Side-chain swaps in a minibinder against a DinB family protein

The target is a DinB family protein from the TACK group of archaea, and the sequence used may be a single domain of it. The site combines helices and loops rich in aromatic side chains with a polar stretch containing serine, histidine and aspartate. The binder is a 68-residue minibinder with three helices. All structures and binding effects described here are computed predictions, not measurements.

Target sequence: MDIKDLLEYNWFCSRKFLDGLGKLPWSEVVEDRGASFGSIRNIFLHSLEAEQGWFRHLARGKIGEWPSHDYDKEFQSVEAMRKYAEEVEAEGRSYLKKLRPSGLGKPFPIAWHGKSFRVEDVLMHVVEECLHHRGEIMCLMWQIDAEPPYTGYPGYLLESGKLKRSEKKRTSRKSGK

Starting binder sequence: NRELIEEYKRRMEELLVPAILNHRLSVIDFKLKQTLFKIKNGEGDLEANKRRMEALFAEFGRVYDALQ

In the starting model, the binder's first helix lies against target W54, I63 and W112, while its second runs past target F37, Y71 and the S68 to D70 loop. Each mutant is made from the parent sequence, meaning the best design so far, and is compared with it.

The mutant F30M/F37T replaces two rings on the second helix: binder F30, which rests on target F37, H46 and Y71, and binder F37, which covers target S68, H69 and D70. It ranks worse, and the parent sequence stays. The calculation cannot place this mutant reliably. A flexible methionine and a short threonine probably supply less packing surface than the rings, though either swap could be responsible.

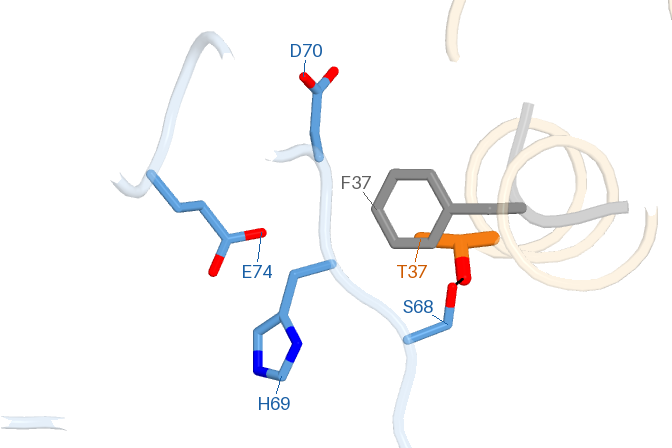
Binder swap F37T near target S68, H69, D70 and E74, with the old side chain in gray, the new one in orange and target residues in blue. Only one of the repeated predictions is pictured each time, with dashes for its possible hydrogen bonds; some don't hold up in repeat predictions, and the text doesn't count them.

In E13Q/K33R, binder E13 starts with no lasting target contact, and K33 leans on target W66. Predicted affinity rises, and both swaps are carried forward. R33 lies against target S68 and hydrogen bonds to it. The binder also shifts, bringing its I20 onto target W66 and its L21 onto target W112 and F117. Binder L16 leaves target W54, and target E65 loses both a salt bridge with binder K9 and a like-charged neighbor in binder E6. Arginine's reach and hydrogen bonding may drive the gain, but a contribution from Q13 cannot be excluded.

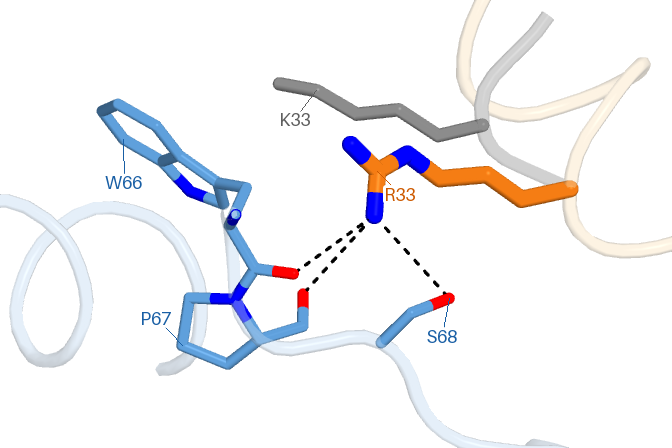
Binder swap K33R beside target W66, P67 and S68.

L21N/K38S changes binder L21, now touching target W112 and F117, and K38, which has no regular partner on the target. Predicted affinity falls sharply, and the swaps are discarded. No dependable complex emerges. A plausible cause is that asparagine brings a polar amide to an aromatic patch that offers little in exchange for the water it must shed.

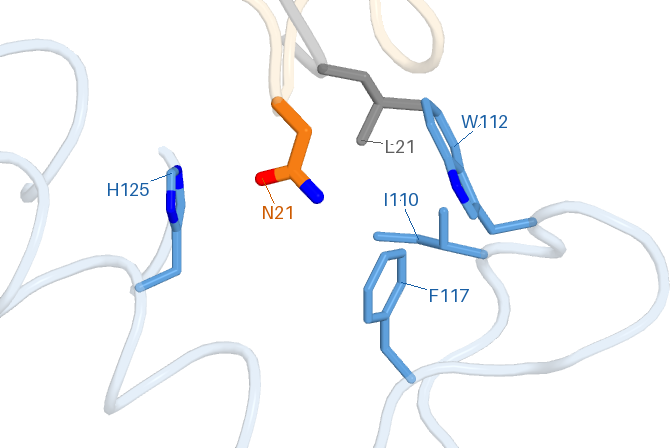
Binder swap L21N with target I110, W112, F117 and H125.

Binder L16 sits against target W66, and binder V27 against target S36 and F37. Replacing them in L16R/V27A is strongly disfavored by the calculation, so the parent sequence is retained. The mutant's placement is uncertain. Adding charge at one hydrophobic contact and shortening the side chain at another may loosen both helices, but the effects cannot be separated.

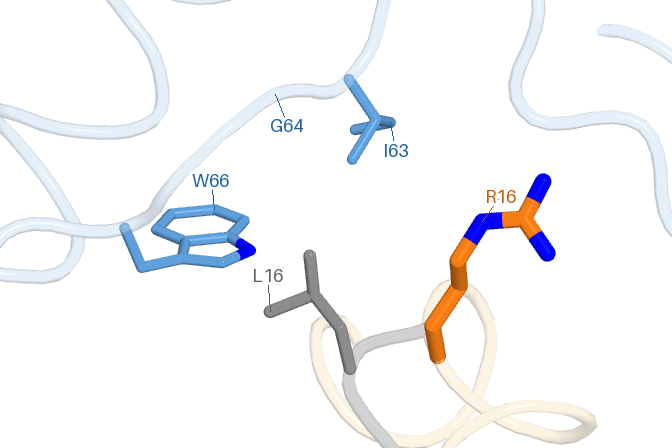
Binder swap L16R near target I63, G64 and W66.

H23T/N41H alters binder H23, which only grazes target H132, and N41, which hydrogen bonds to target D70 and touches K73. This mutant ranks far worse and is dropped. With no trustworthy binding geometry to inspect, the earlier contacts make N41H the likelier cause: a histidine ring may be unable to present a donor where the small amide does.

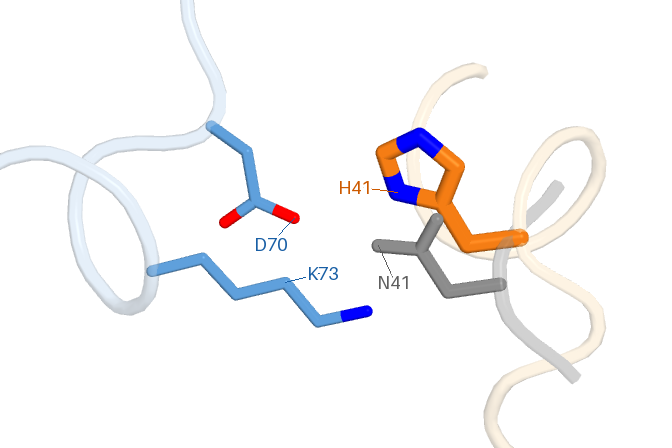
Binder swap N41H beside target D70 and K73.

L16Y/L21F puts rings in place of two binder leucines, L16 on target W66 and L21 on target W112 and F117. The modelled interface improves, and the mutant becomes the parent sequence. Y16 keeps the contact with W66, while F21 keeps the leucine's partners and also reaches target I110. On the third helix, binder Y64 gains a hydrogen bond to target W112. Broad rings probably fit these aromatic surfaces more fully than leucine, although the credit belongs to the pair.

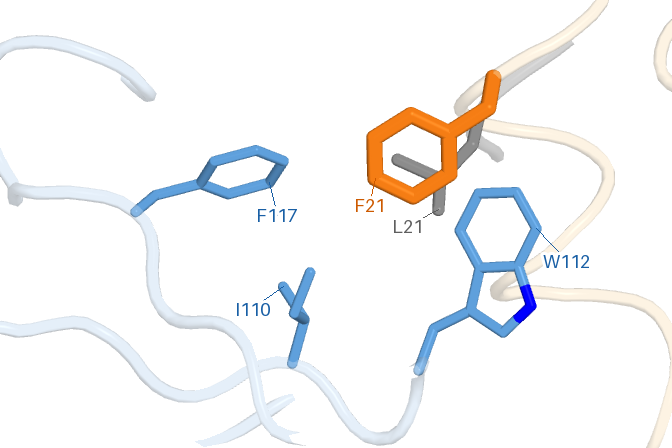
Binder swap L21F with target I110, W112 and F117.

In R33S/F37T, the affected binder residues are R33, which hydrogen bonds to target S68 and the backbone of P67, and F37, which lies along target S68 to D70. Predicted affinity drops steeply, and neither swap is kept. The model settles on no clear arrangement. Both replacements may be too short to hold this loop. F37T is shared with an earlier disfavored mutant, which casts suspicion on it without isolating it.

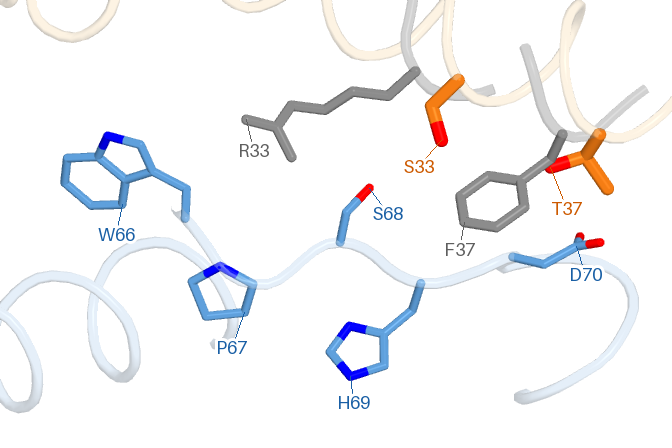
Binder swaps F37T and R33S, overlaid on the parent sequence's pose, with target W66 through D70.

F21Y/Q34M adds a hydroxyl to the binder ring that meets target I110, W112 and F117. It also replaces binder Q34, which hydrogen bonds to the backbone of target H69 and Y71 and rests against Y71. The calculation heavily disfavors the pair, leaving the parent sequence in place. New contacts cannot be assigned with confidence. Methionine cannot reproduce the amide's hydrogen bonds, and the tyrosine hydroxyl may be poorly accommodated in a nonpolar patch.

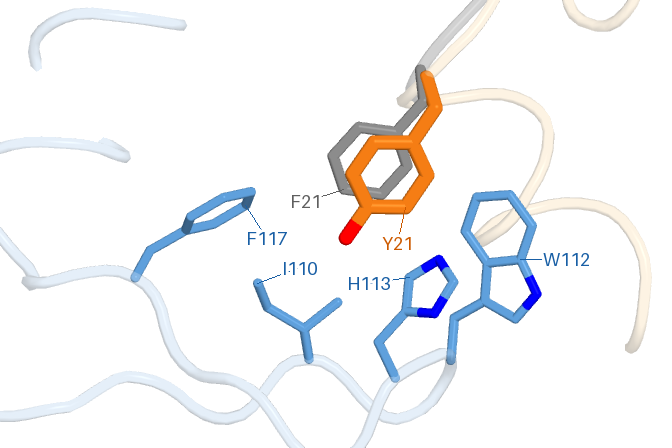
Binder swap F21Y near target I110, W112, H113 and F117.

N1M/D29N changes the binder's first residue and an aspartate on its second helix, neither in steady contact with the target. The mutant ranks better, and both swaps join the parent sequence. Neither new residue engages the target. Elsewhere, binder R33 trades its hydrogen bond to target S68 for a salt bridge with target E49, and binder Y64 loses its hydrogen bond to target W112. Removing a negative charge one turn from R33 might free the arginine to pair with E49, but direct contacts do not explain the gain.

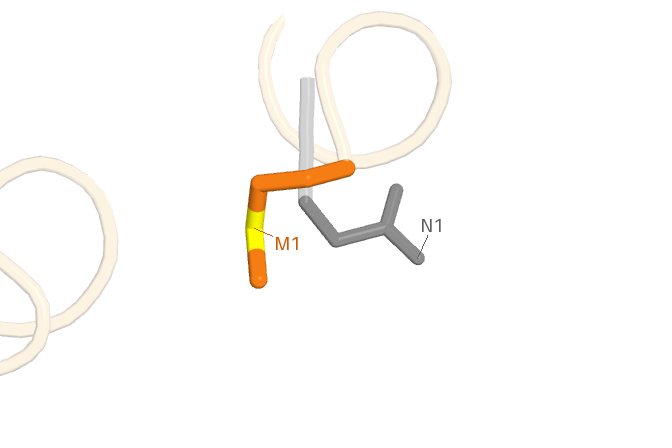
Binder swap N1M, with no target residue near enough to be drawn.

S26F/Q34F introduces phenylalanine at binder S26, which brushes target F37 and H46, and at Q34, the partner of the target H69 and Y71 backbone. A large fall in predicted affinity follows, and the mutant is set aside. Its position on the target is unresolved. The rings may crowd the interface, and F34, like M34, lacks the amide that holds the target backbone.

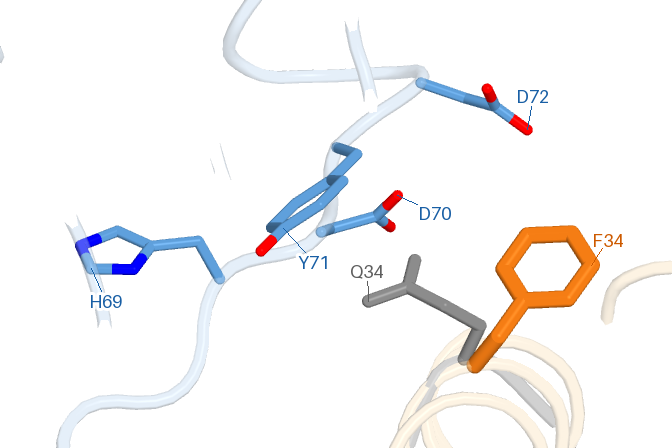
Binder swap Q34F, overlaid on the parent sequence's pose, with target H69, D70, Y71 and D72.

Y16W/P18A acts on the binder's first helix, where Y16 contacts target W66 and P18 lightly touches target W112. The modelled interface deteriorates, so the swaps are not retained. W16 still meets W66 but finds no additional partner, and A18 makes no persistent contact. The larger ring may fit less well, or the proline may help shape this part of the helix; the contacts do not settle the matter.

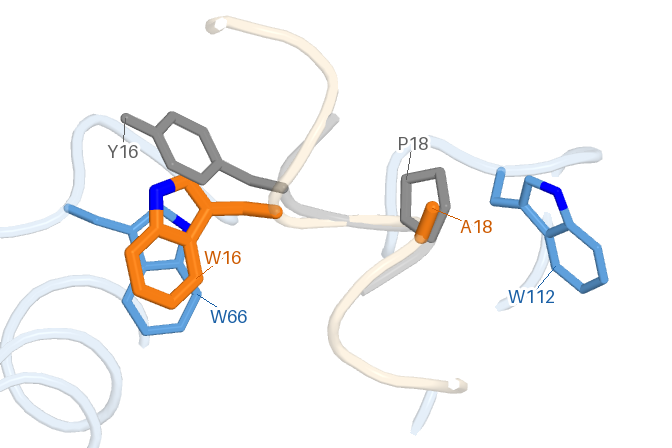
Binder swaps Y16W and P18A with target W66 and W112.

F30W/F37M exchanges binder F30, now against target F37, N42 and Y71, and binder F37, on target S68 to D70. Predicted affinity is essentially unchanged, and the parent sequence stands. W30 keeps the old partners, adds target H46 and hydrogen bonds to Y71, while M37 covers the same loop as before. Binder K9 regains its salt bridge with target E65, and binder Y16 reaches target G64 and E65. However, binder R33 loses its salt bridge with E49, and Q34 its bond to the Y71 backbone. The gains and losses may roughly cancel.

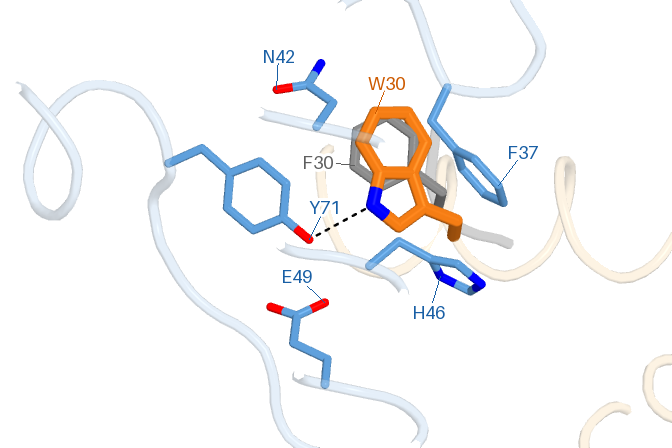
Binder swap F30W among target F37, N42, H46, E49 and Y71.

R33Q/F37Y removes the binder charge paired with target E49 and adds a hydroxyl to the binder ring on target S68 to D70. The mutant ranks about level with the parent sequence and is not adopted. Q33 makes only glancing contact with target E49 and S68. Y37 preserves the packing and adds hydrogen bonds to S68 and to the backbone of S68 and H69. These bonds may compensate for the salt bridge, or both swaps may matter little.

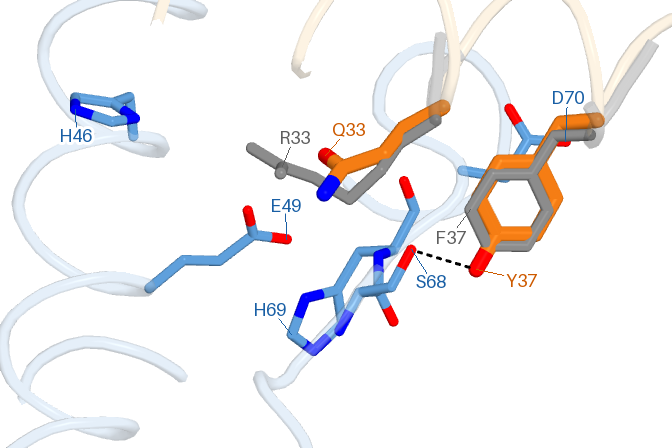
Binder swaps F37Y and R33Q near target H46, E49, S68, H69 and D70.

Y16L/F21L restores leucine at binder Y16, on target W66, and at F21, on target I110, W112 and F117. The modelled interface deteriorates greatly, and the rings stay. L16 touches target I63 and W66, L21 exchanges target I110 for H125, and binder I20 picks up W66. The leucines thus still find partners, which suggests that the shape and area of the aromatic contacts matter more than simply reaching the target.

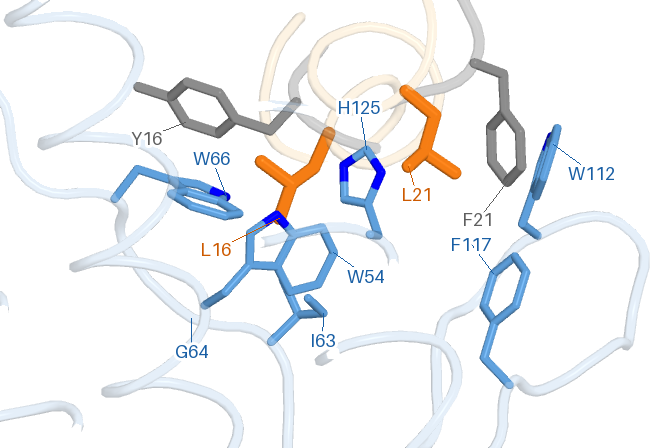
Binder swaps F21L and Y16L with target residues including I63, W66, W112, F117 and H125.

F37W/N41Q enlarges binder F37, on target S68 to D70, and N41, which hydrogen bonds to target D70. It ranks far worse and is not carried forward. W37 remains on the loop, but Q41 has no stable contact, and binder Q34 loses both its backbone hydrogen bonds and its packing against target Y71. The bulkier ring may disturb the neighboring polar contacts, or the longer amide may overshoot D70.

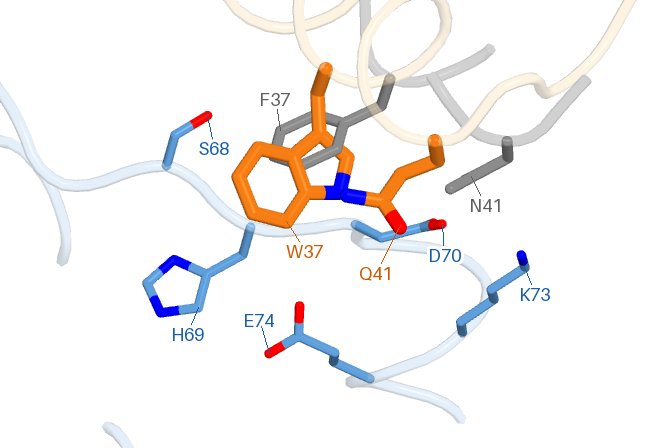
Binder swaps F37W and N41Q beside target S68, H69, D70, K73 and E74.

E43K/Y64H reverses the charge of binder E43, a loop residue close to the like-charged target D70 and salt bridged to target K73. It also replaces binder Y64, which rests on target W112. Predicted affinity falls, and the parent sequence is kept. Neither new residue holds a target contact, and binder Q34 loses its bond to the target Y71 backbone. Any relief of repulsion from D70 seems outweighed by the lost interactions.

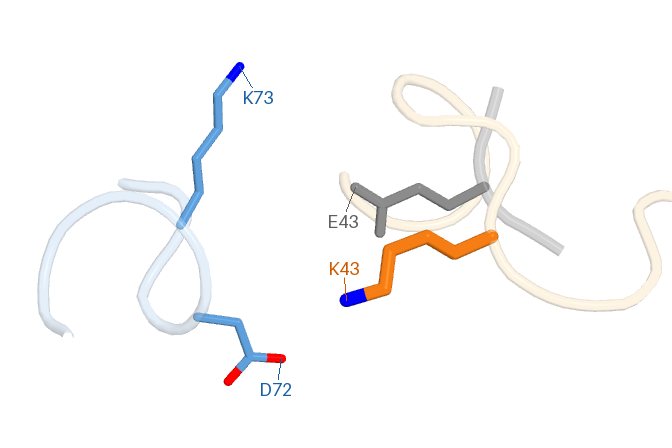
Binder swap E43K near target D72 and K73.

S26R/Y64K places positive charges at binder S26, in marginal contact with target F37 and H46, and at Y64, on target W112. The calculation disfavors this mutant, and it is not kept. R26 forms a salt bridge with target E129, but K64 scarcely reaches W112, and binder Q34 loses its packing and backbone bond with target Y71. The new ion pair apparently does not repay these losses.

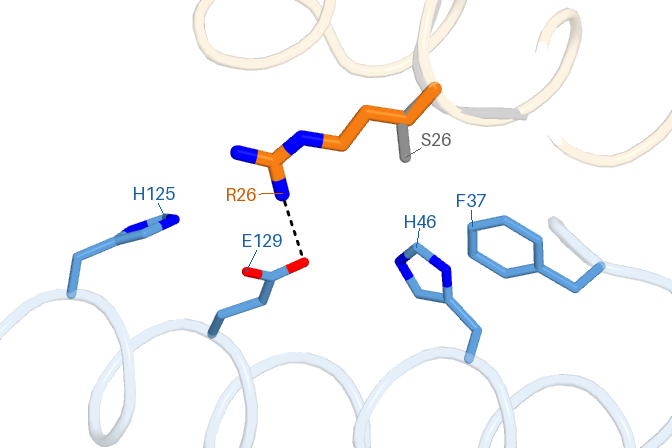
Binder swap S26R with target F37, H46, H125 and E129.

The best design overall carries N1M/E13Q/L16Y/L21F/D29N/K33R. It ranks far better than the starting binder, and its interface is predicted with confidence.

Final binder sequence: MRELIEEYKRRMQELYVPAIFNHRLSVINFKLRQTLFKIKNGEGDLEANKRRMEALFAEFGRVYDALQ

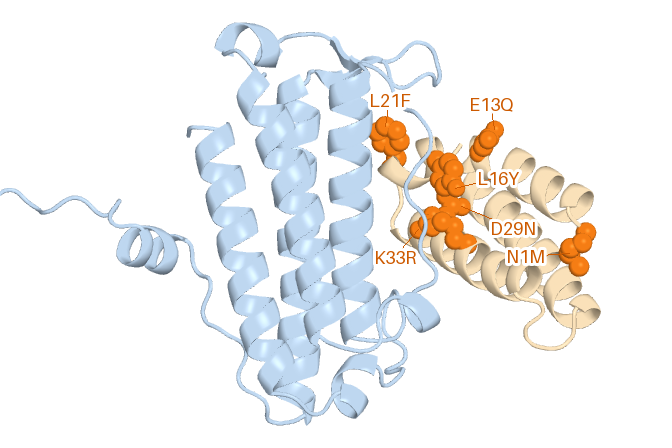
The whole final complex, with the target in pale blue, the binder in pale orange and side chains that differ from the start as orange spheres.

Because the swaps come in pairs, preferences at single positions remain inferences. On the binder's first helix, the predictions favor aromatic Y16 against target W66 and F21 against target I110, W112 and F117. Nonpolar binder residues surround them, with I20 on target W54 and V17 on target W112, which also receives the ring of binder Y64. On the second helix, they favor hydrophobic V27 and a ring at position 30 over the surface around target F37, together with phenylalanine at binder position 37 along target S68 to D70. Tyrosine or methionine at 37 and tryptophan at 30 are tolerated in the combinations tested.

The favored polar contacts are the amide of binder Q34 to the target H69 and Y71 backbone, and that of binder N41 to target D70. Salt bridges from binder R33 to target E49 and from binder E43 to target K73 accompany them, although glutamine can stand in at 33 alongside Y37. The predictions argue against a return to leucine at both 16 and 21, charge at 16, polar groups at 21, and loss of the amide at 34. Mutants with bulky residues at 26, alanine at 27, threonine or tryptophan at 37, larger side chains at 41, or histidine or lysine at 64 are likewise disfavored.